The target was a type II toxin-antitoxin system RelE/ParE family toxin from Actinomycetes.

Target sequence: MADVRFDSEPYVVYTELEKRVSSDLLAGIDDALDLLEEDPGDARVRRRSFRDGLWGIPVRDRIDDWLIVWEFHDTMPDAVVIRYLGTDPFA

Starting nanobody, numbered sequentially along its chain: QVQLVESGGGSVQAGGSLRLSCAASGRTVNDYIMAWFRQAPGKERENVAVIRPRKNYSYYAESVKGRFTISRDNAKNTVYLQMNSLKPEDTAVYYCAAREPDSPDDVFSEEGYYWGQGTQVTVSS

In silico complex, binder last:
């Protein structure tokens, strides 16, 4: 299992989503992060590649597609870092 | 409601390691946003690390990334802060804090947290 760590900006986004009363989007994000925690080698958490070792997980919302971008931590082998969480800028 | 008791503080030379513990009673730590804050003399209390309820999702302040790790042991109802590669600027009183996940307050601010008494960490060069 991986240690899932957030950068500041995606963490702010995550906490803003939590303030909503109910969110299918947050549930989809949590499902994706649970897969990432379980196995960073899973194809479902590596659905896009932006450069060697930088991966994307699309999360569908009713109106806008969202994207989680992550990579392995450079010095902690069991950690992954969420570099981006937001609407998909490539959609 | 939740009571928090920190331990494990002390003096260590730069480059050393310490592990802080935060034993909780009254409620399970797994239901809270658990955090470590620190306060150096003459400075405001600042967030150091956060762990989400029921998940291994964590956040770290930029100044401690790659050196500190927050973790939770539900069987012992305890949260830890493993501090490696310590620097003199890490010298502070470290506070364990707990907050409800649905609190309207900013998770990085001091508001909305239940606090422990603090434990002193001193890093000498």
């Amino acid at each position: 299992m991986a240690d899932v760590r957030f950068d500041s900006e995606p963490y702010v986004v995550y906490t803003e989503l939590e303030k909503r009363v109910s969110s299918d989007l947050l549930a989809g994000i949590d499902d994706a992060l649970d897969l990432l925690e379980e196995d960073p080698g899973d194809a479902r958490v590596r659905r896009r590649s932006f450069r060697d070792g930088l991966w994307g997980i699309p999360v569908r919302d009713r109106i806008d597609d969202w994207l989680i971008v992550w990579e392995f931590h450079d010095t902690m082998p069991d950690a992954v870092v969420i570099r981006y969480l937001g609407t998909d800028p490539f959609a | 409601q939740v009571q928090l008791v920190e331990s494990g503080g002390g003096s260590v030379q730069a480059g050393g390691s310490l592990r802080l513990s935060c034993a909780a009673s009254g409620r399970t730590v797994n239901d809270y946003i658990m955090a470590w804050f620190r306060q150096a003399p003459g400075k405001e209390r600042e967030n150091v690390a956060v762990i989400r309820p029921r998940k291994n999702y964590s956040y770290y302040a930029e100044s401690v990334k790659g050196r500190f790790t927050i973790s939770r042991d539900n069987a012992k109802n305890t949260v830890y802060l493993q501090m490696n590669s310590l620097k003199p600027e890490d010298t502070a009183v470290y506070y364990c804090a707990a907050r409800e996940p649905d609190s309207p307050d900013d998770v990085f601010s001091e508001e909305g947290y239940y606090w422990g008494q603090g434990t002193q960490v001193t890093v000498s060069s």

Nothing here was measured: every structure and every effect on binding is a computed prediction.

The first mutant carried V107M in the binder's CDR3, where the valine lay against target Y11 and T15. Predicted binding was about the same, so the starting nanobody remained the working design. Methionine touched the same residues, suggesting that a flexible nonpolar chain could stand in for valine without adding anything.

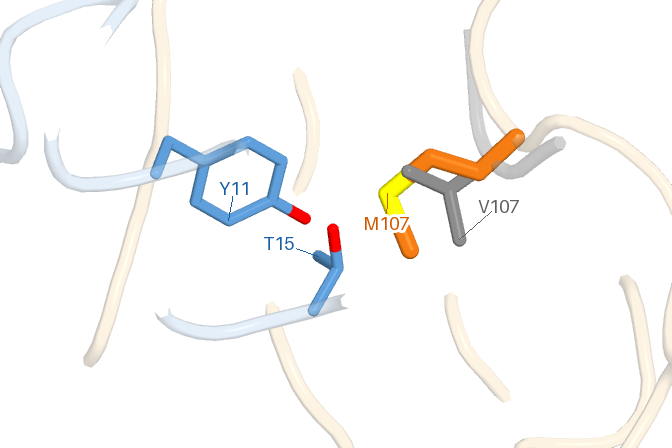
V107M beside target Y11 and T15, with the old side chain in gray, the new one in orange and target residues in blue. Each close-up shows one of several predicted models, with close polar atoms joined by dashes; the text follows the consensus of the predictions, so the two can differ.

D106E lengthened a CDR3 aspartate that had no lasting contact with the target. This mutant was predicted to bind better and became the working design. The glutamate found no steady partner either, and binder N56 lost its hydrogen bond to target E37, so the contacts did not explain the gain.

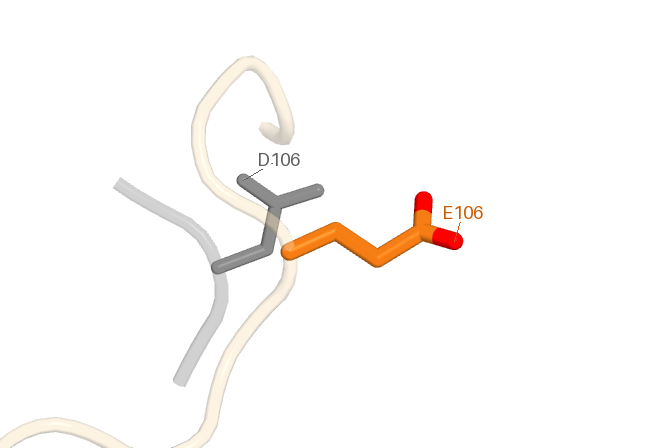
D106E, with no target residue near enough to be drawn.

In CDR2, Y57F removed the hydroxyl from a tyrosine that nestled among target V4, F6, Y14 and L33 and hydrogen-bonded to D34. Predicted binding was weaker, and the change was dropped. Phenylalanine kept the packing but could not bond to D34, a loss that probably outweighed a new hydrogen bond from the backbone of binder P104 to target K19.

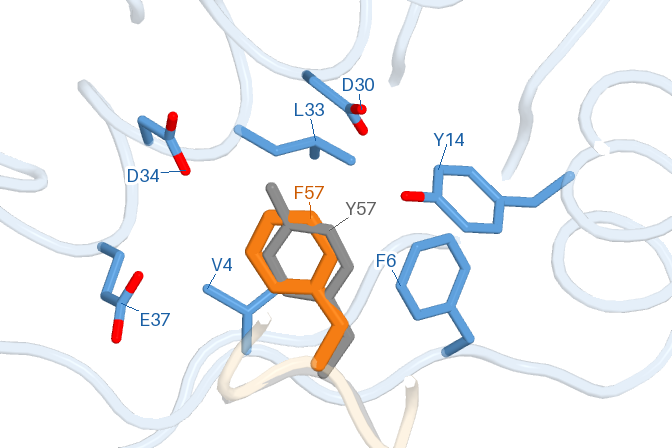
Y57F among target V4, F6, Y14, L33 and D34.

R52K replaced a CDR2 arginine that rested on target Y11, hydrogen-bonded to it and formed a salt bridge with E18. The modelled interface deteriorated sharply, and arginine stayed. The mutant could not be placed on the target with confidence, leaving the cause unclear, though a positive charge alone was evidently not enough here.

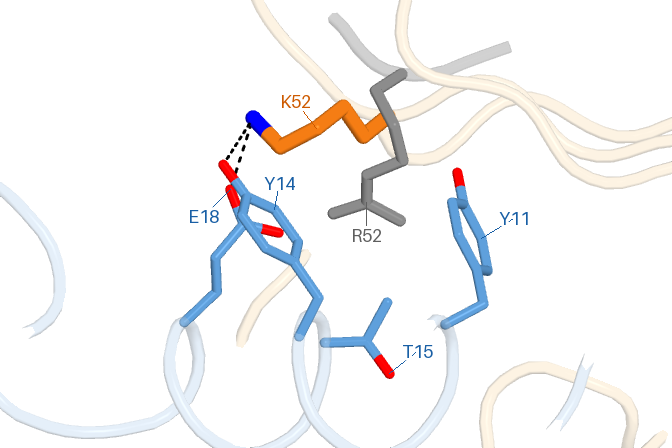
R52K with target Y11, Y14, T15 and E18.

F108Y added a hydroxyl to the CDR3 ring that sat against target Y11 and V12. The change was predicted to be very harmful and was not kept. No reliable binding arrangement emerged. One possibility is that this nonpolar patch of helix offered the hydroxyl neither room nor a partner.

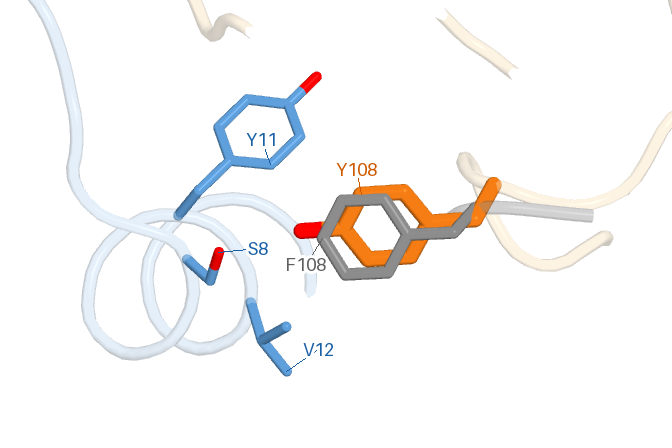
F108Y next to target S8, Y11 and V12.

The next mutant, K55S, shortened a CDR2 lysine that made a salt bridge with target D34. It was predicted to bind worse than the working design and was set aside. Serine made no consistent contact, and although binder F108 now reached target S8, that apparently did not make up for the missing charge pair.

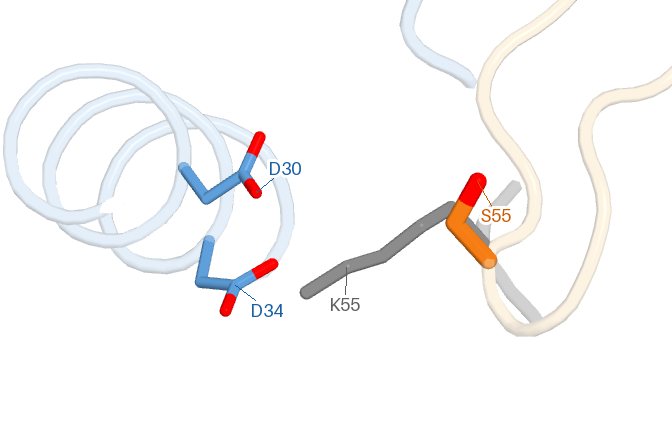
K55S near target D30 and D34.

D105Y put an aromatic ring on a CDR3 residue whose backbone hydrogen-bonded to target K19. The modelled interface improved, and Y105 joined E106 in the working design. The tyrosine only grazed K19, while binder N56 regained its hydrogen bond to target E37. With so little direct contact, the benefit may have come from loop shape or from shedding a negative charge near an acidic target.

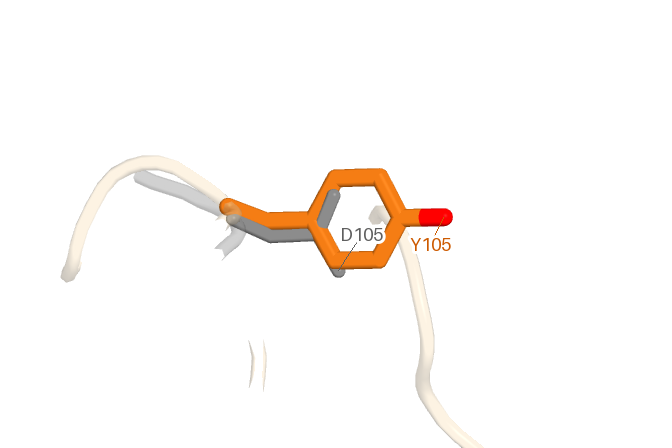
D105Y, with no target residue within drawing range.

Y57I exchanged the CDR2 tyrosine for a branched aliphatic residue. The tyrosine had contacted target V4, F6, Y14 and L33, with hydrogen bonds to D34 and the backbone of D30. The change was predicted to destabilize the complex and was discarded. Isoleucine reached only F6 and Y14, though binder N56 settled against target E37. It probably filled too little of the site, and it had no hydroxyl for the polar rim.

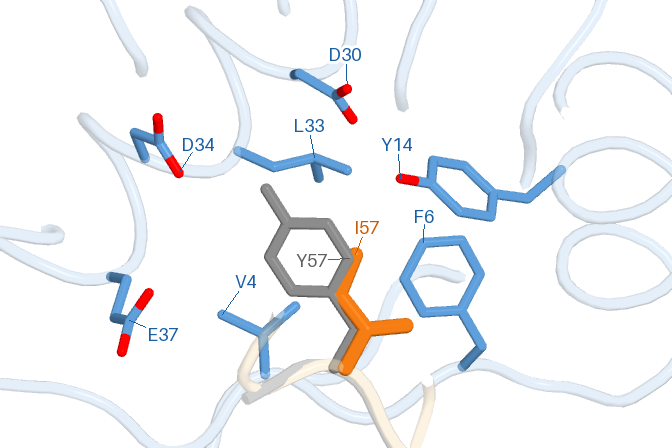
Y57I among target V4, F6, Y14, D30, L33 and D34.

V50W placed tryptophan where a CDR2 valine touched target Y11. Predicted binding was much weaker, so valine was retained. The modelling gave no trustworthy complex to inspect, but the large indole plausibly did not fit beside Y11, which several other binder residues already surrounded.

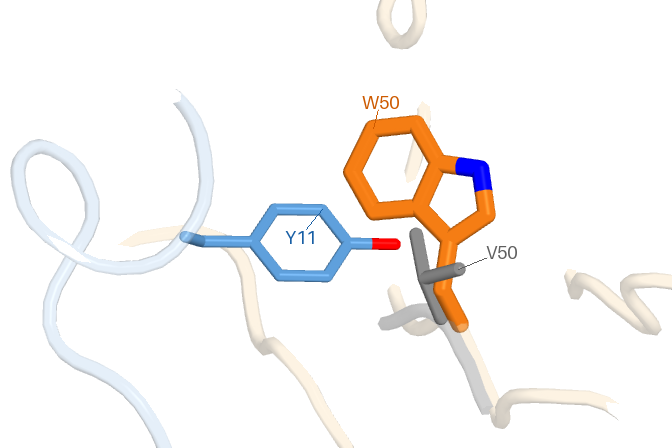
V50W alongside target Y11.

With F108Q, a polar amide replaced the CDR3 ring that leaned on target Y11 and V12. This mutant was predicted to bind worse and went no further. Glutamine held no steady contact, although binder Y59 gained a hydrogen bond to target S8. Together with F108Y, this suggested a preference for a wholly nonpolar ring.

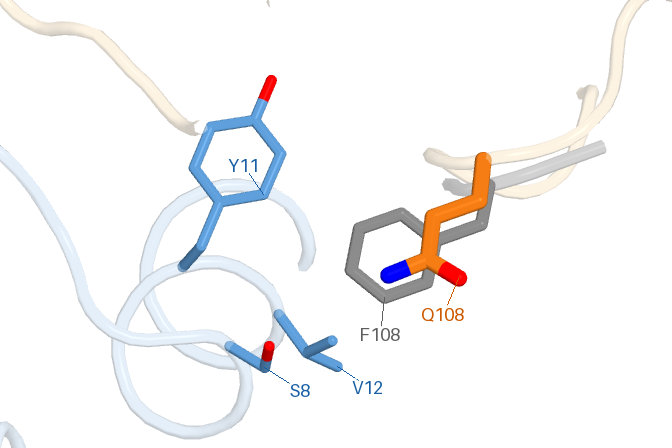
F108Q with target S8, Y11 and V12.

V107Y introduced a ring at the CDR3 valine that contacted target Y11 and T15. The modelled interface deteriorated greatly, and the working design stayed as it was. Tyrosine touched Y11 but not T15, and binder F108 lost its hold on Y11 and V12. Binder E106 paired with target K19 but also approached the like-charged E16. Unlike pliable methionine, the rigid ring seemed to push the loop out of place.

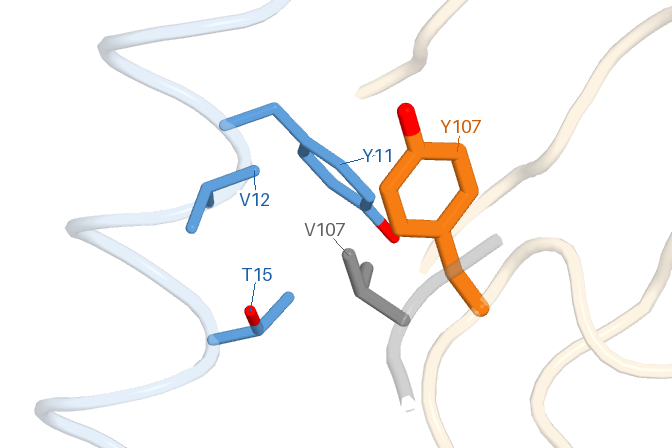
V107Y beside target Y11, V12 and T15.

K55N substituted a neutral amide for the CDR2 lysine, which lay along target D30 and paired with D34. The change was predicted to destabilize the complex severely and was rejected. Asparagine merely brushed target Y14, and hydrogen bonds vanished between binder N56 and target E37 and between the binder's F68 backbone and target R5. As with serine, lost charge and reach were the likely cause.

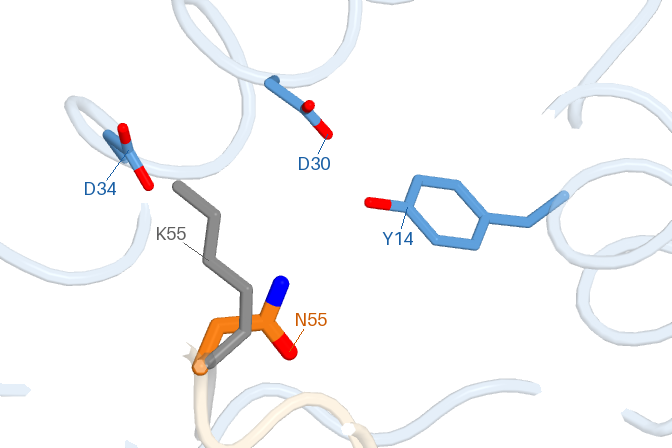
K55N near target Y14, D30 and D34.

K55Y tried an aromatic residue in place of the same lysine, with its contacts to target D30 and D34. Predicted binding was far weaker, and lysine remained. No dependable placement was found for this mutant. All three replacements lacked a positive charge, which pointed to the salt bridge as what mattered.

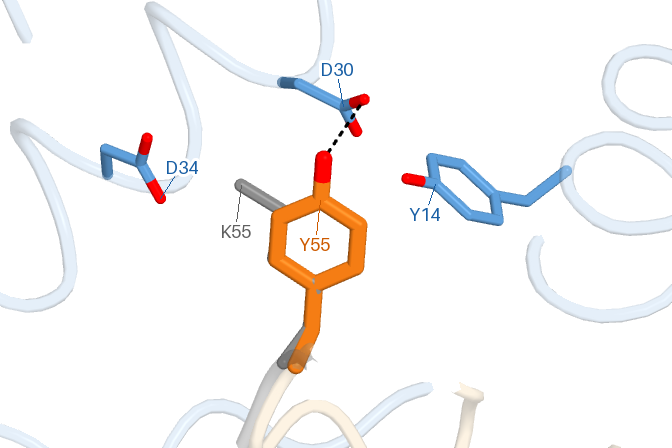
K55Y with target Y14, D30 and D34.

R52S trimmed the CDR2 arginine that packed and hydrogen-bonded with target Y11 and bridged to E18. This mutant was predicted to bind much better and became the working design. Serine hydrogen-bonded to Y11 through both backbone and side chain, binder P53 moved against E18, and the backbone of binder S103 bonded to target K19. On the other hand, binder R99 neared the like-charged K19, and binder N56, S58 and F68 lost hydrogen bonds to target E37, V4 and R5, respectively. A small residue may have let the loops settle closer to the helix, as neither arginine nor lysine could.

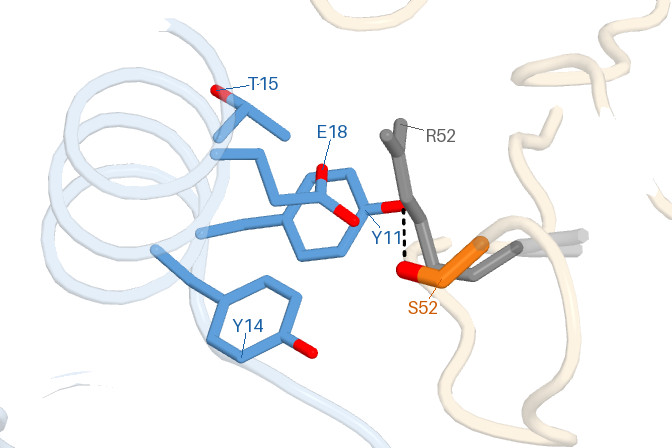
R52S beside target Y11, Y14, T15 and E18.

Y59E put a carboxylate in place of a CDR2 ring that spanned target D7, S8 and Y11. The change was predicted to be highly harmful and was left out. The binder's position became too uncertain to read contacts from. Lost aromatic packing and repulsion from D7 were both plausible reasons.

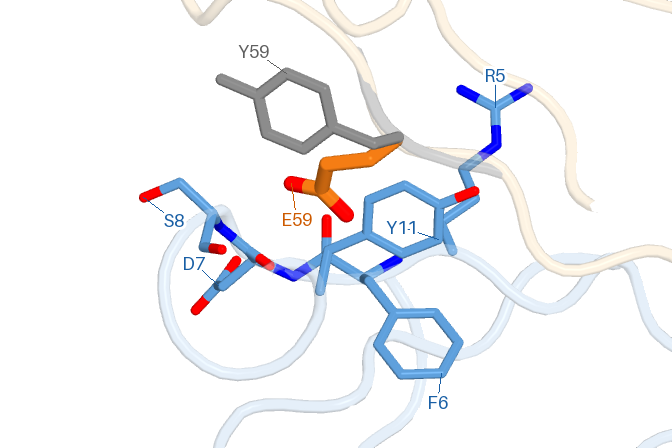
Y59E laid onto the working design's pose, with target R5, F6, D7, S8 and Y11.

N56L swapped in leucine for a CDR2 asparagine that only skimmed target D3, V4 and E37. The mutant was predicted to bind worse, and asparagine was kept. Leucine made just glancing contact with V4 and E37, so it probably brought a nonpolar group to an acidic edge without gaining real packing.

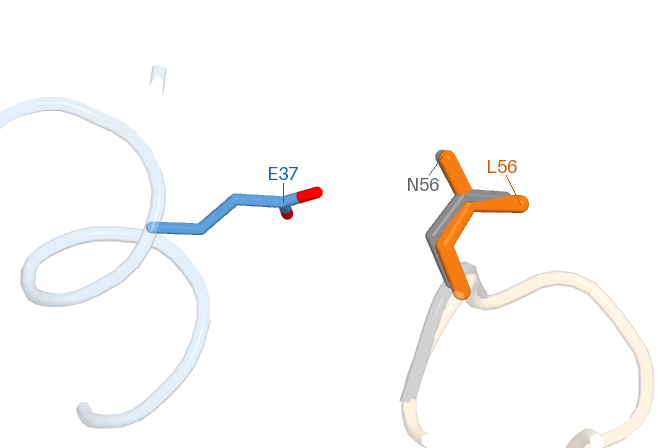
N56L next to target E37.

The best design overall combined R52S, D105Y and D106E. It was predicted to bind much better than the starting nanobody, and its interface was modelled with confidence.

Final sequence: QVQLVESGGGSVQAGGSLRLSCAASGRTVNDYIMAWFRQAPGKERENVAVISPRKNYSYYAESVKGRFTISRDNAKNTVYLQMNSLKPEDTAVYYCAAREPDSPYEVFSEEGYYWGQGTQVTVSS

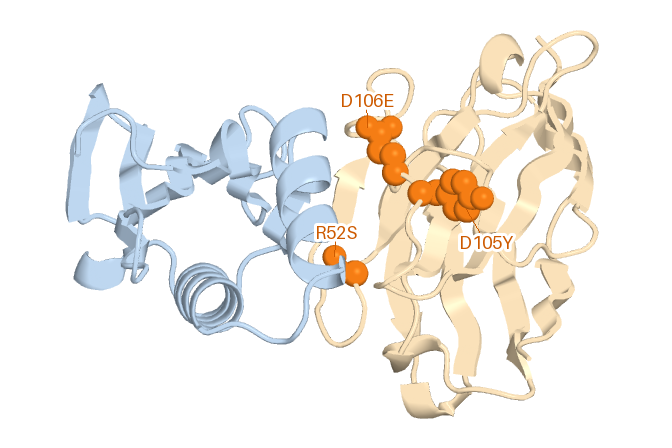
The whole final complex, with the target in pale blue, the binder in pale orange and the side chains that differ from the start as orange spheres.

The predictions favored a binder that enclosed target Y11 with V50, Y59, V107 and F108 and hydrogen-bonded to it through a small polar residue at 52. Positions 50 and 107 suited aliphatic side chains of modest size, with methionine harmless at 107, while 59 suited tyrosine and 108 phenylalanine. Binder position 57 called for tyrosine, its ring against target V4, F6, Y14 and L33 and its hydroxyl on D34, and position 55 for a long, positive side chain reaching the same aspartate.

The backbone of binder S58 paired with the target strand at V4 and F6, and framework Y60 and K65 met target R5 and D7, though none of these was varied. In CDR3, Y105 and E106 were favored for unclear reasons, ending up in contact with target K19 and V12, respectively. The predictions argued against bulky rings at 50 or 107, added polarity at 108, lysine at 52, glutamate at 59, leucine at 56, and giving up either contact with target D34.